The target was a DUF6884 domain-containing protein from Albimonas, possibly a single domain of a longer chain. Its binding site was a mostly helical surface, with hydrophobic side chains flanked by charged ones.

Target sequence: MTIREGRRVDVLHLVSGGARQQPRAEAARDLYDGLWFRSARARAERAGDAWFILSARHGLLEPEARVQPYADRLDGRSAAALRAWVTLTTERMERMLPEAGRVVVLCDRDPPPELLRWLRVRYPEVETPLAGLNIAAQVLHMARDADRVMRAPPARRLARMA

Starting minibinder, 86 residues: MSSSADGGFSLEQVDEAMNFLIRWKAASGELFERDLPELIEIFFKATPFTGEERREIKRMARAAVRKHRRYARRYRRAVRRARRRR

Folding the sequences together gives this model.
């Protein structure tokens, strides 16, 4: 949201919204109700840094944004429609995302290459840890990673300034 | 070992993964018995299991929920107490 206000986080998570949605308006973090999304949310929120939702309809959402359920999907869109979505999404990212040392992209399907390229120009590191995995493997990966972070030494949970 | 990320799951791998995921979700207080069909479905999508194998996976999932239910109760109580004392 604020470019010159100096907001910086260590790790920024971007989480794709899921197909399963609550039947009425909710905060975006509560709108998506599927197992995959809730697993990704749990990982992102456990990190304690900032996270945002990639929405097929709205581009980028803050977790607390009030959102109506929608049926839009990125799958099956023309190349022109996907480019329009990337433009919308990256324009919102420029206004809304904080600075970060690392971006972790959690998507159940590969994000458009143009989106990843945009991120890699602006952030020192961009990770796509779920790339190439089926849904079950993605959920397992996120759960195992979250469990590993829970067991990490306290120094890992505190920002190291040394 | 032939398991690749996109190659699917053996029944043994499903059993291990199912127990881990159910324990993990139970510890976070989010997994309820009504979420079990979706948990089962992600494995069915990953591998074209036979009808008998699918029945076994359903049995595994129910057993795992029963085994790990106590973790959910313990963890949720601790989290609620911590939050209410803020």
């Amino acid at each position: 949201m604020t470019i010159r206000e100096g907001r910086r986080v260590d790790v920024l998570h971007l989480v794709s919204g899921g197909a399963r949605q609550q039947p009425r308006a909710e905060a975006a973090r509560d709108l998506y109700d599927g197992l995959w999304f809730r697993s990704a949310r749990a990982r992102a929120e456990r990190a304690g840094d900032a996270w945002f939702i990639l929405s097929a309809r709205h581009g980028l959402l803050e977790p607390e944004a009030r959102v109506q359920p929608y049926a839009d999907r990125l799958d099956g869109r023309s190349a022109a429609a996907l480019r329009a979505w990337v433009t919308l999404t990256t324009e919102r990212m420029e206004r809304m995302l904080p600075e970060a040392g690392r971006v972790v992209v959690l998507c159940d399907r590969d994000p458009p290459p143009e989106l990843l390229r945009w991120l890699r120009v602006r952030y020192p590191e961009v990770e796509t840890p779920l790339a190439g995995l089926n849904i079950a493997a993605q959920v397992l990966h996120m759960a195992r990673d979250a469990d590993r972070v829970m067991r990490a030494p306290p120094a890992r949970r505190l920002a190291r300034m040394a | 070992m032939s398991s690749s990320a996109d190659g699917g799951f053996s029944l043994e791998q499903v059993d291990e993964a199912m127990n881990f995921l159910i324990r993990w979700k139970a510890a976070s207080g989010e997994l309820f018995e009504r979420d079990l069909p979706e948990l089962i479905e992600i494995f069915f999508k990953a591998t074209p299991f036979t009808g008998e194998e699918r029945r076994e996976i359903k049995r595994m999932a129910r057993a795992a929920v029963r085994k790990h239910r106590r973790y959910a109760r313990r963890y949720r109580r601790a989290v609620r107490r911590a939050r209410r004392r803020r």

In the starting model, the binder's second helix lay along the target helix carrying Val139, Leu140, Ala143 and Asp147. Its third helix reached target Leu35, Ile135 and Ala136, and formed salt bridges with target Arg20 and Arg38. Every structure here, and every gain, loss or tie, was estimated by computation rather than measured.

The first variant, Q13E, was inferior to the starting design by the score. Neither glutamine nor glutamate at this position in the second helix made a lasting contact with the target, so the contacts left the cost of the added charge unexplained.

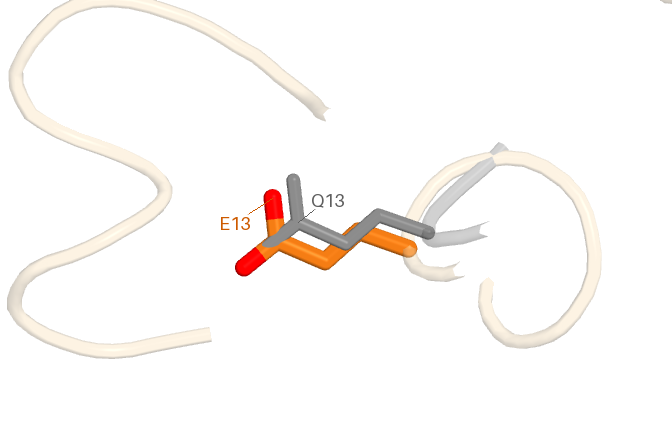
Q13E, with the old side chain in gray and the new one in orange; target residues, blue in the close-ups, are too distant to appear here. Here and below, any dashes link polar atoms that lie close in one sampled model; the discussion ignores those that don't recur across predictions.

I42V, in the third helix, was predicted to weaken binding greatly. Binder Ile42 had rested against target Ile135, Ala136 and Val139, but with valine the complex could not be modelled reliably. Valine is just one carbon smaller, which suggested that this hydrophobic patch needed the full reach of isoleucine.

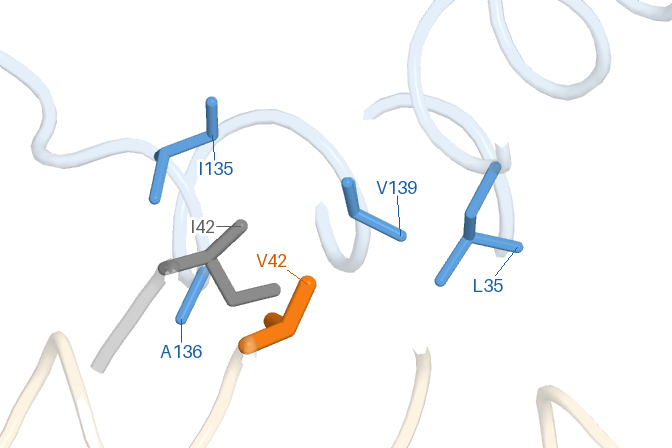
I42V beside target Leu35, Ile135, Ala136 and Val139.

I42L also came out inferior by the score, though less severely. Leucine kept target Ile135 and Ala136 but lost Val139, and binder Arg34 came near the similarly charged target Arg38. Since leucine matches isoleucine in size and differs in branching, shape probably mattered here along with volume.

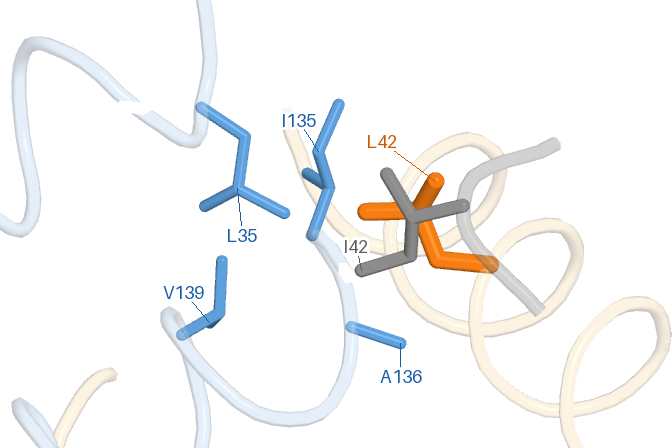
I42L with target Leu35, Ile135, Ala136 and Val139.

One turn earlier in that helix, L39F weakened predicted binding. Both the original leucine and the phenylalanine lay against target Leu35. The rigid, bulkier ring found no additional partner and may have fitted the space less well.

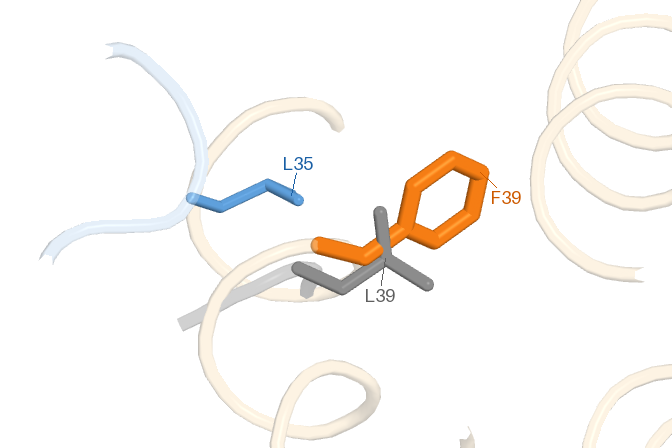
L39F next to target Leu35.

The E38D variant was inferior to the parent sequence by the score. Binder Glu38, in the third helix, had formed a salt bridge with target Arg20, touched Gly34 and Leu35, and hydrogen-bonded to the Leu35 backbone. The shorter aspartate retained the salt bridge and the Leu35 packing, but gave up Gly34 and the hydrogen bond.

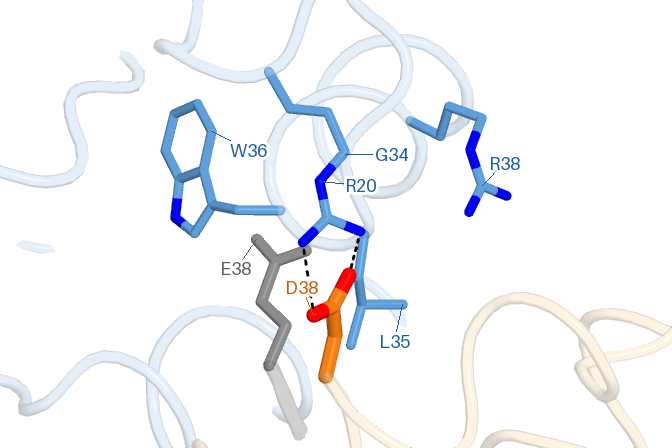
E38D among target Arg20, Gly34, Leu35, Trp36 and Arg38.

With L39V, predicted binding fell sharply. Valine still touched target Leu35, while binder Arg34 again approached target Arg38. A shorter side chain may have packed more loosely, and valine is also less suited to a helix. With both a larger and a smaller residue faring worse, leucine appeared well sized for the spot.

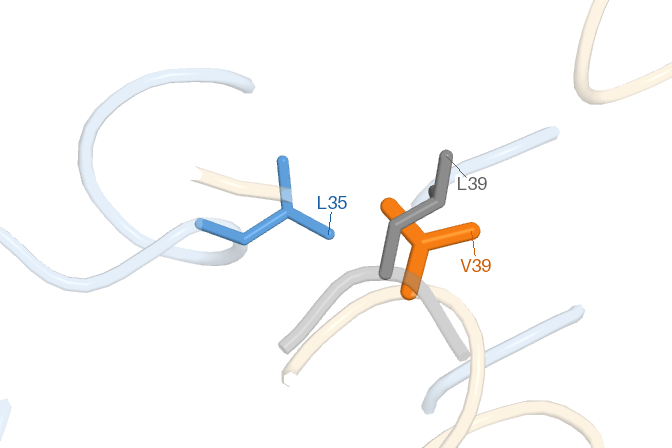
L39V alongside target Leu35.

F20L, in the second helix, was superior by the score and became the parent sequence. Leucine met the same target residues as phenylalanine: Ala143, Arg144 and Asp147. The gain therefore came without new partners, perhaps because a smaller, more flexible side chain settled more easily against the alanine and the carbon portions of its charged neighbours.

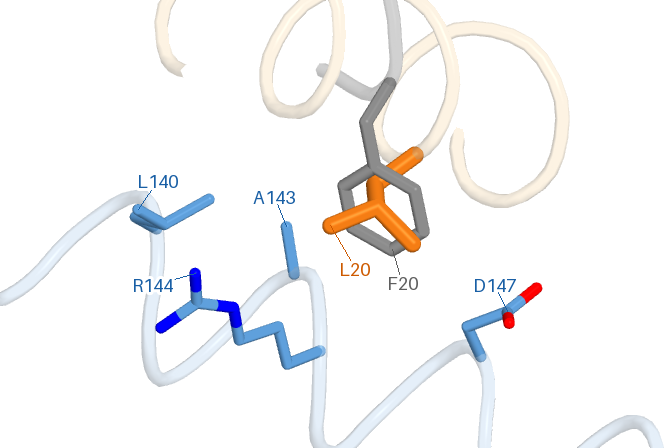
F20L facing target Leu140, Ala143, Arg144 and Asp147.

Repeated on the new parent, E38D left predicted binding about unchanged and was not adopted. This time aspartate kept the hydrogen bond to the target Leu35 backbone as well as the Arg20 salt bridge. It still lost Gly34, and binder Glu30 lost its salt bridge to target Arg41. The two E38D results together suggested that aspartate could serve when the backbone hydrogen bond survived.

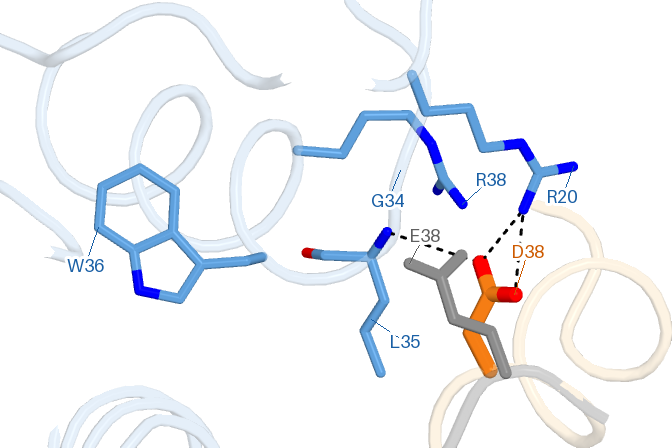
E38D in the Leu20 background, with target Arg20, Gly34, Leu35, Trp36 and Arg38.

R23K was level with the parent sequence by the score. Binder Arg23, in the second helix, paired with target Asp147 while sitting close to the positive Arg151. Lysine preserved the salt bridge and avoided that close approach, without evident benefit. Either base seemed adequate, and arginine stayed.

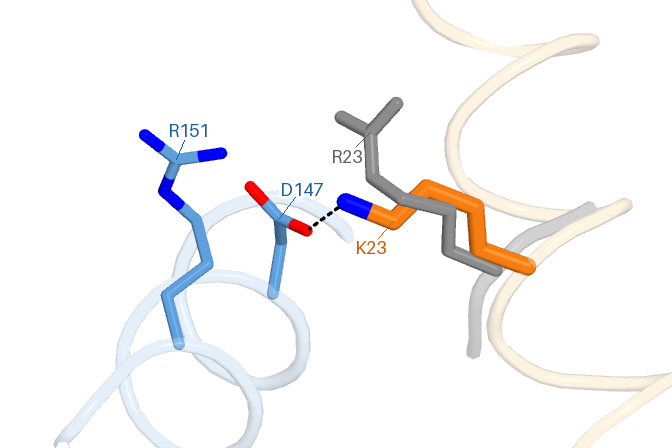
R23K near target Asp147 and Arg151.

The A27M mutation made no appreciable difference to predicted binding. Alanine, further along the second helix, only grazed target Met150, whereas methionine packed against it. Extra hydrophobic contact at this edge of the site apparently counted for little, and the parent was retained.

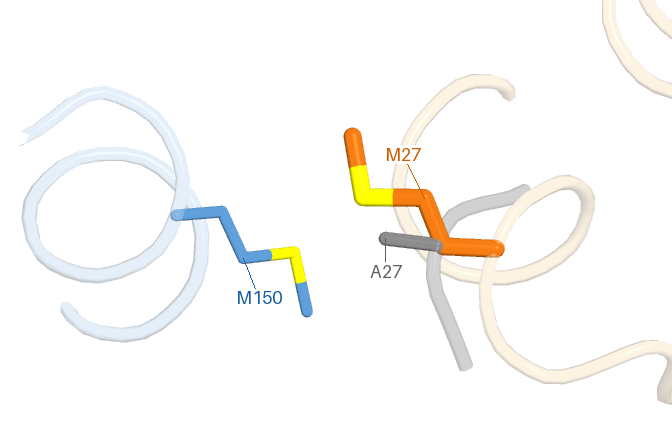
A27M opposite target Met150.

E38L was predicted to weaken binding. Leucine still lay against target Leu35 but lost Arg20 and Gly34, and its side chain could form neither the salt bridge nor the backbone hydrogen bond. A new contact between binder Tyr75 and target Met161 did not compensate. Compared with aspartate, this pointed to the value of a carboxylate here.

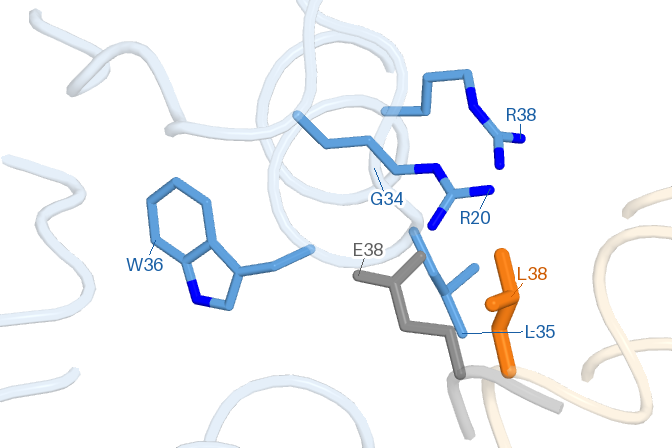
E38L with target Arg20, Gly34, Leu35, Trp36 and Arg38.

By the score, D6E was neither superior nor inferior, and it was set aside. Both acids, in the binder's first helix, merely brushed target Asn134, so the extra length had little to act on.

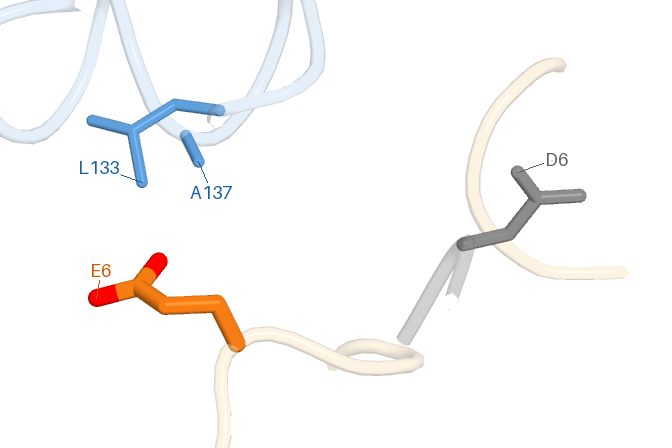
D6E near target Leu133 and Ala137, with the old binder superimposed on the new pose.

W24L was predicted to strengthen binding and joined F20L in the parent sequence. Tryptophan, in the second helix, had spanned target Ser39, Ala42 and Ala146. Leucine let go of the first two and sat on Ala143 and Ala146, while the salt bridge from binder Glu30 to target Arg41 disappeared. As at position 20, a compact aliphatic residue may have let the helix sit more snugly on the target's alanines than an aromatic ring did.

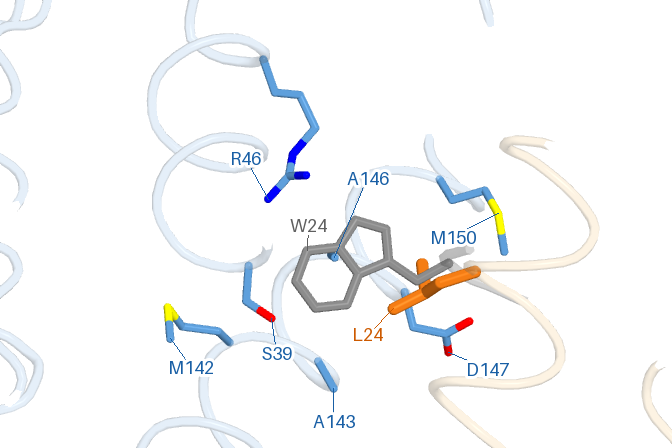
W24L amid target Ser39, Arg46, Met142, Ala143, Ala146, Asp147 and Met150.

The L31Q variant was far inferior by the score and yielded no dependable model of the complex. Binder Leu31, in the loop between the second and third helices, had no persistent target contact, so interface contacts could not explain the drop. The leucine may have supported the binder's own fold in a way that polar glutamine could not.

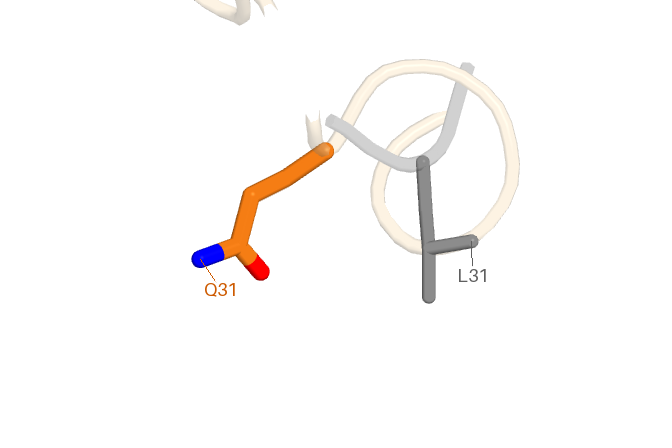
L31Q, with the variant superimposed on the parent's pose and no target residue near enough to show.

Predicted binding weakened with K25N. Binder Lys25, in the second helix, had been close to the positive target Arg38, and asparagine replaced that apparent repulsion with a hydrogen bond. The surroundings changed too, however. Binder Leu31 came against target Arg38, and binder Arg34 bonded to the target Asp33 backbone while nearing target Arg20. Binder Leu24 lost target Ala146, and binder Glu38 lost target Gly34. These disturbances may have outweighed the local gain.

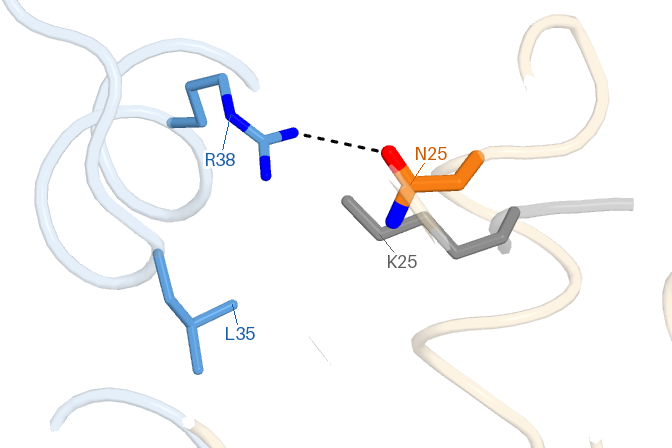
K25N beside target Leu35 and Arg38.

D35Q proved much inferior to the parent sequence by the score. Binder Asp35, in the third helix, had touched target Leu35 and formed a salt bridge with target Arg38. Neutral glutamine kept the Leu35 contact but hydrogen-bonded to the target Asp33 backbone instead, and the binder shifted, with its Lys25 no longer near target Arg38. The salt bridge probably helped hold the binder in position.

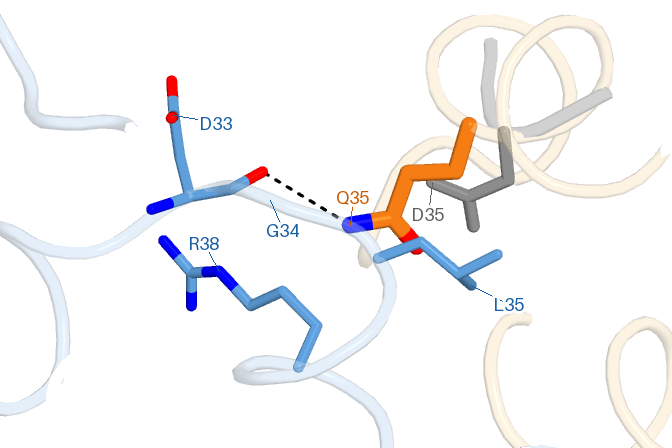
D35Q with target Asp33, Gly34, Leu35 and Arg38.

The best design carried F20L and W24L. It was far superior to the start by the score, and its interface was predicted with confidence.

Final sequence: MSSSADGGFSLEQVDEAMNLLIRLKAASGELFERDLPELIEIFFKATPFTGEERREIKRMARAAVRKHRRYARRYRRAVRRARRRR

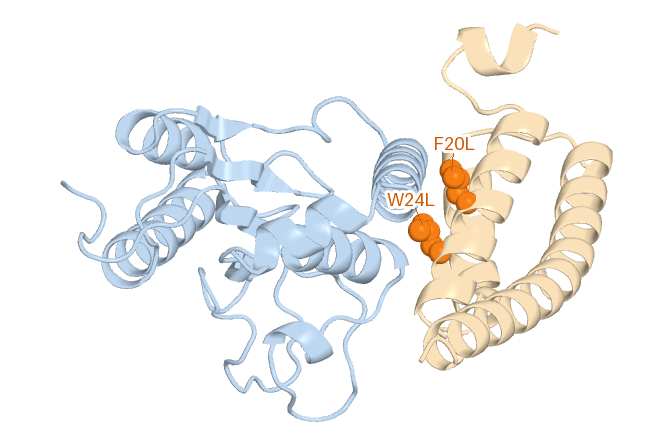
The final complex, with the target in pale blue, the binder in pale orange and the F20L and W24L side chains as orange spheres.

Overall, the predictions favored closely fitted aliphatic side chains, supported by acids facing the target's arginines. Leucine was preferred to the original aromatics at binder positions 20 and 24, over target Ala143 and Ala146. Binder position 39 favored leucine against target Leu35, and position 42 favored isoleucine against target Ile135 and Ala136. Aspartate at binder position 35 paired with target Arg38, while glutamate at position 38 engaged target Arg20 and the Leu35 backbone more consistently than aspartate did. Either arginine or lysine at binder position 23 suited target Asp147.

The changes the predictions most disfavored were shrinking binder Leu39 or Ile42 to valine, and replacing binder Asp35 or Leu31 with glutamine, even though Leu31 had no steady hold on the target. They also argued against phenylalanine at binder position 39, leucine at 38 or 42, glutamate at 13, and asparagine at 25 as a remedy for the neighbouring positive charges.